Designing a minibinder against a DUF6917 protein

The target is a bacterial DUF6917 domain-containing protein.

Target sequence: MSEPYERLNRSPFYLKRSPKGRLVAVLDLKVMDRGLKLILPRSRAVKASEIHEIIVTQEDASPGQTVNNAVYVGFWEVLQGGILEVGDELWIDGKRVGVLLGFDETHFPNHINMVFRGEPLTGRERGLPLEAEVVFRGEEWSDE

Starting binder sequence: MFDDDDEDLLEALYALFNEVKKFLSPKQQKIMERVMDLLLNSDFTNKEDVRLAFSILLSIIEQYLER

This is the structural model for those sequences.
């Protein structure tokens, strides 16, 4: 048996359960030598009540690589759980923030540093309000 | 020594949070407690991470006190 099962038995194109949440902290920090090491897995499940950190960078990085220029956006609380994958778009307060590059678990299990490619603007520089809606959009699904 | 400076920062941060609790809604208090717990119970491996965590916590407290 080459593989226990084929992922092809799943239908990834039916209604996607995207994680949703709210911004519970807005940050105003930039760190140039952070050393965030993106884990190899391209996906992570998140559950309701978890709080995770949102970081953006203009660096071009993928799982297994290091991101040094970290621009801090904020913390979000998960209200609706789901799967996050590299390539998912992050939207906060109805504004596109960036595309997920990967996860840094330096502080696991306490929280995950979620790293996105996007404009190097902090949460405060973006004018983001507390309690702002946090949503993710995958490549195959949209609310058209 | 190293711990002494960090202990002073933690004591100051905890004292500040206790002073500001009364200005936060119950929901805000719960969220702030969870964020503090996440950051203060992190496995700190170097002083840069500790200082970053304190900077983040102070920023969050200031933000919750604004307006």
């Amino acid at each position: 048996m080459s593989e226990p099962y084929e992922r092809l038995n799943r239908s990834p194109f039916y209604l996607k359960r995207s994680p949703k949440g709210r911004l519970v902290a807005v940050l105003d920090l930039k760190v140039m030598d952070r050393g965030l090491k993106l884990i190899l897995p391209r996906s992570r499940a998140v559950k309701a009540s978890e709080i995770h950190e949102i970081i953006v960078t203009q660096e071009d990085a993928s799982p297994g690589q290091t991101v040094n220029n970290a621009v801090y956006v904020g913390f979000w609380e998960v209200l609706q759980g789901g799967i996050l994958e590299v390539g998912d778009e992050l939207w906060i307060d109805g504004k596109r923030v960036g595309v997920l590059l990967g996860f840094d678990e330096t502080h696991f299990p306490n929280h995950i540093n979620m790293v996105f490619r996007g404009e190097p603007l902090t949460g405060r520089e973006r004018g983001l309000p507390l309690e702002a809606e946090v949503v993710f959009r995958g490549e195959e699904w949209s609310d058209e | 020594m190293f711990d002494d400076d960090d202990e002073d920062l933690l004591e100051a941060l905890y004292a500040l949070f206790n002073e500001v609790k009364k200005f936060l809604s119950p929901k805000q208090q719960k969220i702030m407690e969870r964020v503090m717990d996440l950051l203060l119970n992190s496995d700190f491996t170097n002083k840069e991470d500790v200082r970053l965590a304190f900077s983040i916590l102070l920023s969050i407290i200031e933000q919750y006190l604004e307006r």

Every structure here is predicted, and every binding outcome is inferred from those predictions rather than measured.

Q: What does K27→R, in helix 2 of the binder, do?

A: Predicted affinity rises sharply. The lysine sits near the like-charged target R22 with no salt bridge to compensate. Arginine has the same neighbor but forms salt bridges with target E77 and E131, probably helped by its longer reach and broad guanidinium group. Binder V35, L38 and L39 also gain packing against target F75, H111 and F108, respectively. This variant becomes the working design.

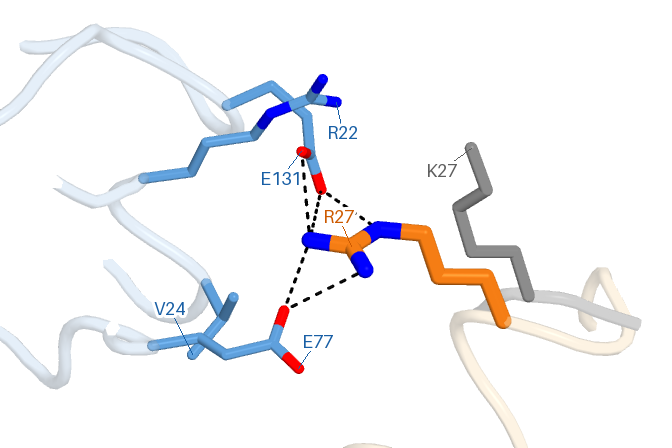
K27→R near target R22, V24, E77 and E131, with the old side chain in gray, the new one in orange and target residues in blue. In every panel, a dashed line is a polar contact in that particular model; the text goes by what most predictions agree on, which may be fewer bonds.

Q: What happens with R27→Q at the same position?

A: The variant ranks far worse. Neutral glutamine only grazes target R22 and loses the salt bridges to target E77 and E131, which suggests that this attraction outweighs the nearby repulsion. The hydrogen bond from binder D49 to target H107 also disappears. The working design keeps R27.

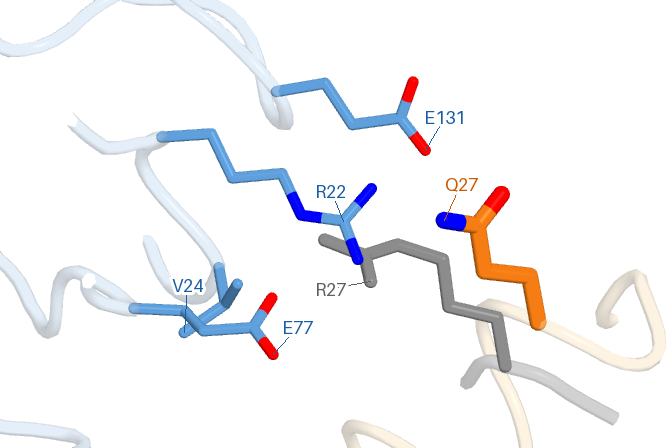
R27→Q with target R22, V24, E77 and E131.

Q: How does F44→K/Y64→W, in a loop and helix 3 respectively, fare?

A: The pair is computed to be strongly unfavorable. Binder F44 rests against target F108, whereas lysine finds no lasting partner. Tryptophan preserves the packing on target L130 but lacks tyrosine's hydrogen bond to the backbone of target V24. Either loss could matter, and neither mutation is kept.

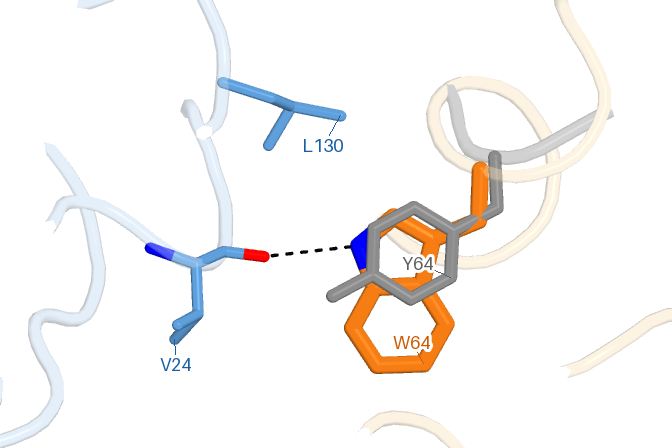
Y64→W with target V24 and L130.

Q: What about F44→H on its own?

A: It ranks better and joins the working design. Histidine only brushes target T106, H107 and F108, giving up the phenylalanine's packing, so local contacts do not explain the gain. The benefit may come from a shift in pose. Binder Q28 now hydrogen-bonds to target E131, while binder M32 and R51 pack against target A25 and L29, respectively. In exchange, binder D49 and L52 let go of target R34.

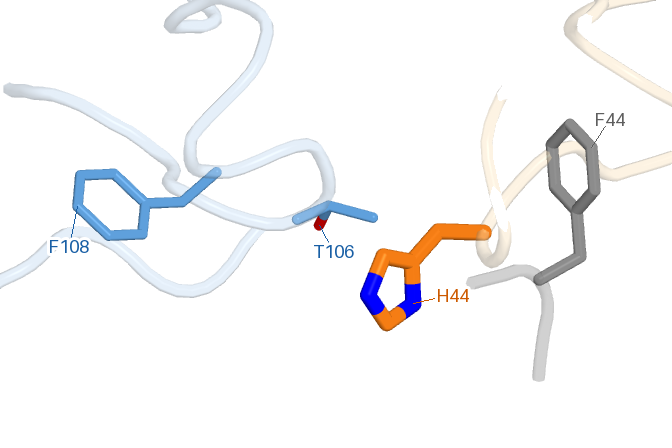
F44→H with target T106 and F108.

Q: What follows from I31→F/D49→Q, in helices 2 and 3?

A: Predicted affinity falls steeply. In the working design, I31 lies against target V24 and D49 hydrogen-bonds to target H107. The variant cannot be placed reliably on the target, so its contacts are unknown. Crowding by the larger ring and loss of the aspartate's interaction are both plausible causes. The pair is dropped.

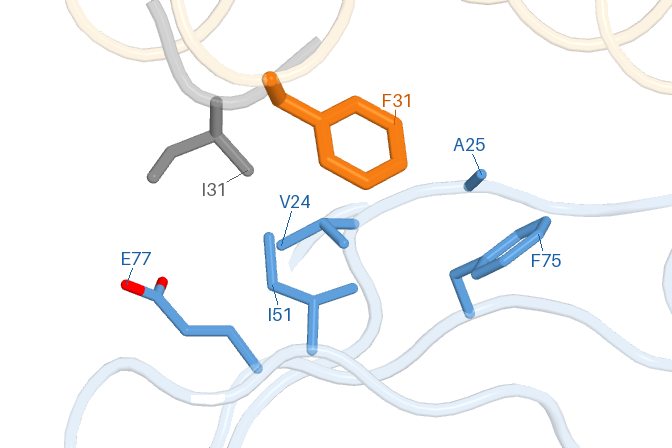
I31→F with target V24, A25, I51, F75 and E77.

Q: How does R27→Q behave now that the binder carries H44?

A: Again it ranks far worse. Here arginine packs against target R22 and pairs with target E131, while glutamine merely skims target R22. The binder moves, and its Q28 loses the hydrogen bond to target E131 as well. Arginine appears important in both backgrounds, and it stays.

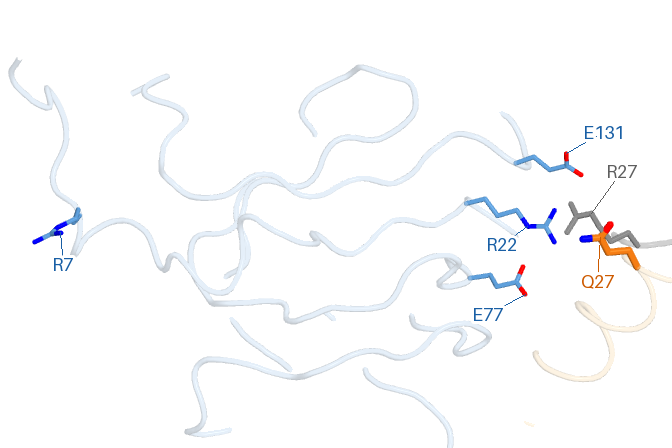
R27→Q with target R7, R22, E77 and E131.

Q: What is the effect of Q28→I/L38→D, both in helix 2?

A: This combination is computed to be highly unfavorable and is discarded. No dependable pose emerges, so the explanation rests on chemistry. Isoleucine cannot replace glutamine's side-chain hydrogen bond to target E131. Aspartate puts a charge where leucine nestles against target I51, N110 and H111, and burying that charge would probably be costly.

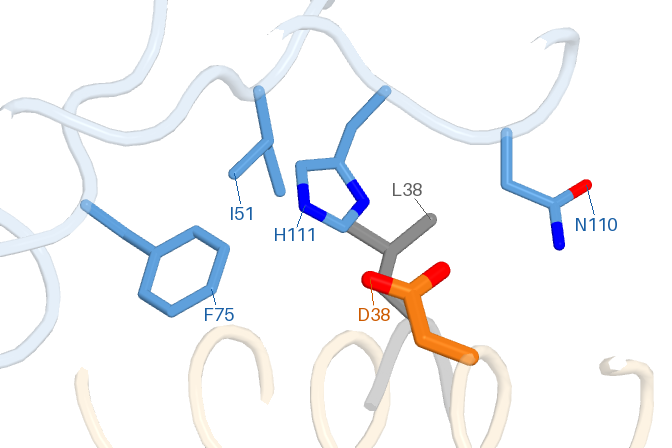
L38→D with target I51, F75, N110 and H111, the variant overlaid on the earlier design's pose.

Q: What does H44→V do in the binder's loop?

A: Predicted affinity falls. Histidine's light touch on target T106, H107 and F108 gives way to no stable contact. The pose shifts, and binder Q28, M32 and R51 lose the contacts that arrived with histidine. This suggests that the loop residue influences how the helices sit. The working design retains H44.

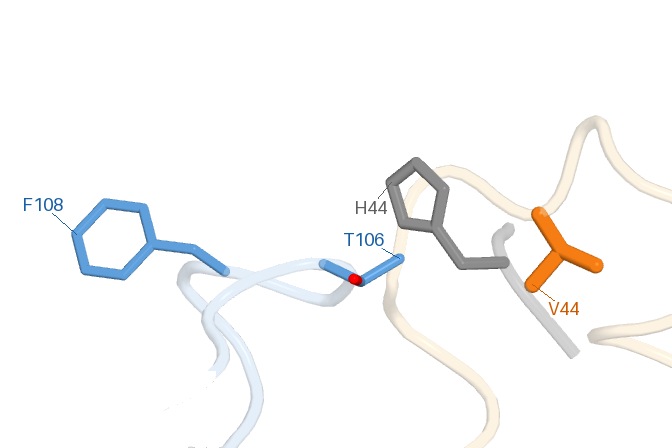
H44→V with target T106 and F108.

Q: How does D49→E, in helix 3, compare?

A: It ranks worse. The longer acid trades a hydrogen bond with target H107 for a salt bridge with target R34. The binder also repositions, losing the contacts of its Q28, M32 and R51 with target E131, A25 and L29. The new bridge apparently does not repay those losses, so aspartate stays.

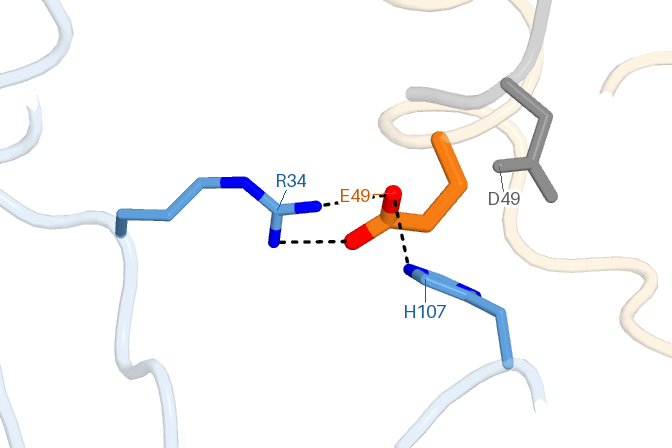
D49→E with target R34 and H107, the old binder overlaid on the new pose.

Q: What comes of L39→E/L52→S, in helices 2 and 3?

A: There is a large fall in predicted affinity. Glutamate still lies against target F75, as leucine does, but brings a negative charge close to target E53. Serine gives up leucine's packing on target L27, L29 and Y72 and scarcely reaches target L29 and V31. Repulsion and lost hydrophobic contact may both contribute. The working design keeps both leucines.

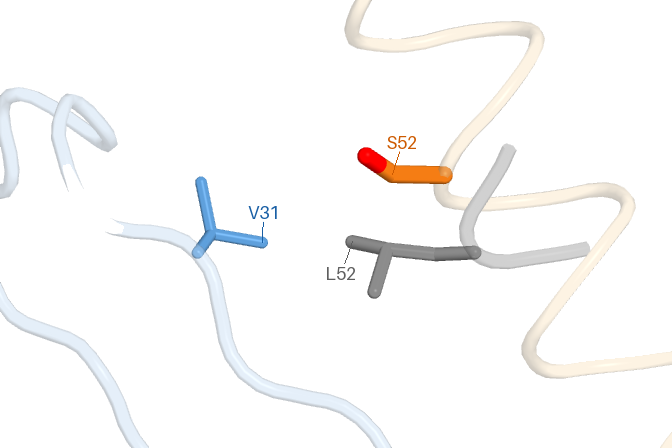
L52→S with target V31, the old binder overlaid on the new pose.

Q: And R27→L/S59→H, also in helices 2 and 3?

A: The variant ranks far worse and is set aside. Leucine cannot form the salt bridge to target E131, and the pose changes. Histidine packs against target L27, where serine only grazes target V26. Losing arginine is a likely cause, given the glutamine variants, but the effect of histidine is not separated here.

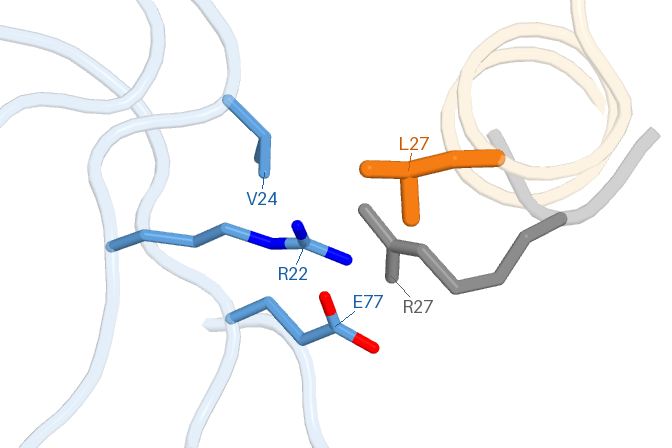
R27→L with target R22, V24 and E77, the old binder overlaid on the new pose.

Q: What happens with M32→W/R51→E, in those same helices?

A: Together they are computed to be strongly unfavorable. Tryptophan packs against target V24 and L130 instead of methionine's partner, target A25. Glutamate retains little of arginine's contact with target L29. Binder S59 and Q63 gain hydrogen bonds to the target backbone, but binder Q28 loses its bond to target E131. Either mutation could be responsible, and neither is carried forward.

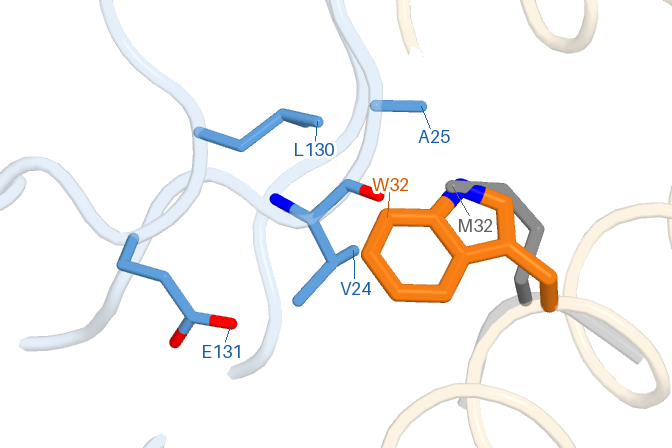
M32→W with target V24, A25, L130 and E131.

Q: What does R34→D, in the binder's helix 2, change?

A: Predicted affinity falls. Both side chains touch target I51, but only arginine hydrogen-bonds to the backbone of target S49. Aspartate is shorter and lacks arginine's donor groups, which may explain the lost bond and the accompanying shift in pose. The binder keeps its arginine.

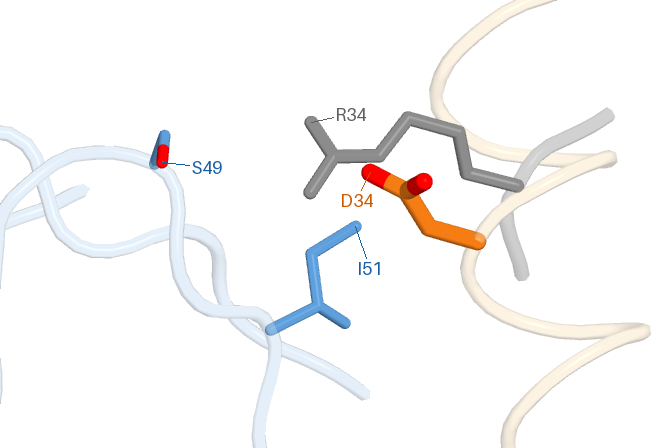
Binder R34→D with target S49 and I51.

Q: How does E62→L, in helix 3, fare?

A: This mutation is computed to be unfavorable. Glutamate forms a salt bridge with target R124, while leucine makes no persistent contact. The binder shifts and loses its contacts through Q28, M32 and R51, so the bridge may help hold it in position. The working design is unchanged.

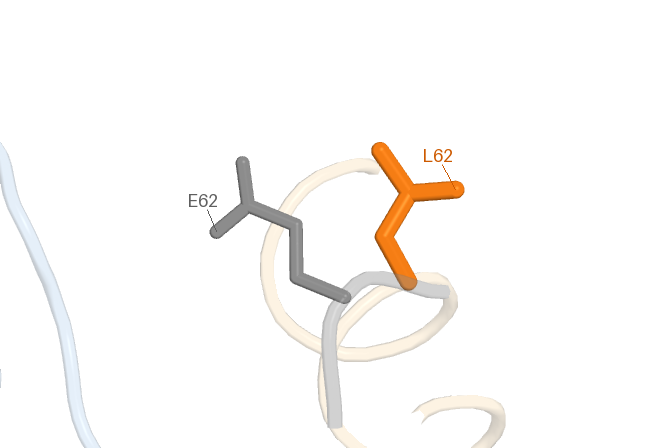
E62→L, the old binder overlaid on the new pose, with no target residue near enough to draw.

Q: What results from L38→M/S59→Q, in helices 2 and 3?

A: Predicted affinity is about level. Methionine keeps leucine's packing on target I51 and H111 but not on target N110. Glutamine settles against target V26 and R124, making fuller contact than serine. However, binder E62 loses its salt bridge to target R124, and binder S55 no longer packs against target D28. Gains and losses may cancel, and the pair is not adopted.

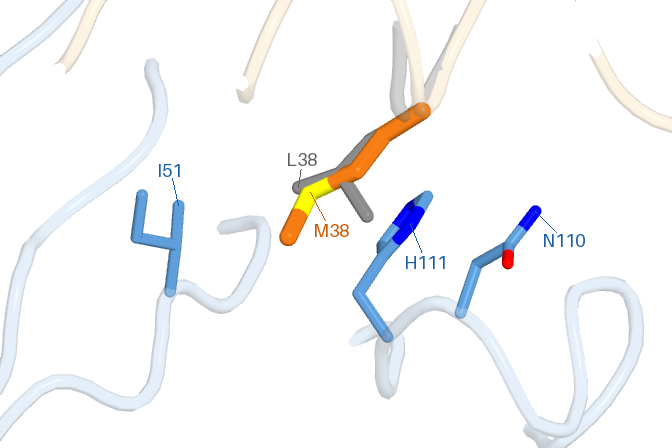
L38→M with target I51, N110 and H111.

Q: What results from L38→M/E48→D, again in helices 2 and 3?

A: The variant ranks better and becomes the working design. Methionine here maintains the packing on target I51, N110 and H111. Aspartate sits against target L29, where glutamate only brushes target L29 and V31, and binder Q63 gains a hydrogen bond to the backbone of target L128. A closer fit may explain the gain, but neither mutation is tested alone, so the credit belongs to the pair.

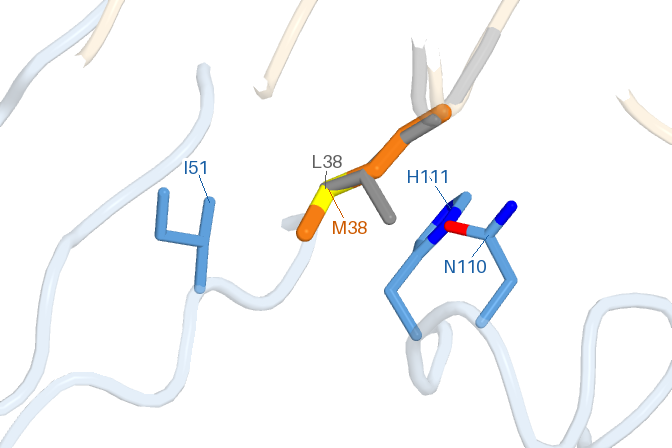
L38→M beside target I51, N110 and H111.

The best design overall carries K27→R/L38→M/F44→H/E48→D, and its predicted affinity is far higher than that of the starting binder. Its interface is modelled with confidence.

Final binder sequence: MFDDDDEDLLEALYALFNEVKKFLSPRQQKIMERVMDMLLNSDHTNKDDVRLAFSILLSIIEQYLER

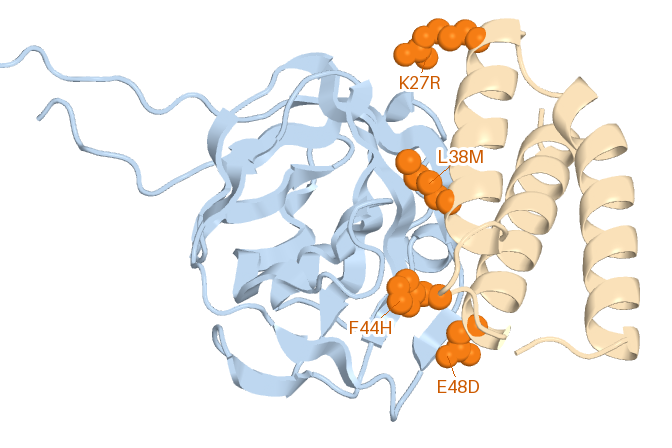
The whole final complex, with the target in pale blue, the binder in pale orange and side chains that differ from the start as orange spheres.

For this target, the predictions favor a hydrophobic face built from binder helices 2 and 3. On helix 2, I31 and M32 cover target V24 and A25, while binder V35, M38 and L39 cover the patch around target I51 and F75. Leucine also serves at binder position 38. On helix 3, L52 and I56 supply branched nonpolar side chains to the surface formed by target A25, L27, L29 and Y72.

Around that face, the predictions favor well-matched polar groups. The clearest is arginine at binder position 27, within reach of target E77 or E131. Single mutations also support binder R34 for the backbone of target S49, binder E62 for target R124, aspartate over glutamate at binder position 49, and histidine at binder position 44. Binder Q28, S55 and Q63 add hydrogen bonds, and binder D48 and R51 lie against target L29.

The changes to avoid are removing the charge at binder position 27 or 62 and reversing it at 34. Acids at binder positions 38, 39 and 51, large aromatic rings at 31 and 32, and a small polar residue at 52 are also suspect, although that evidence comes only from paired mutations.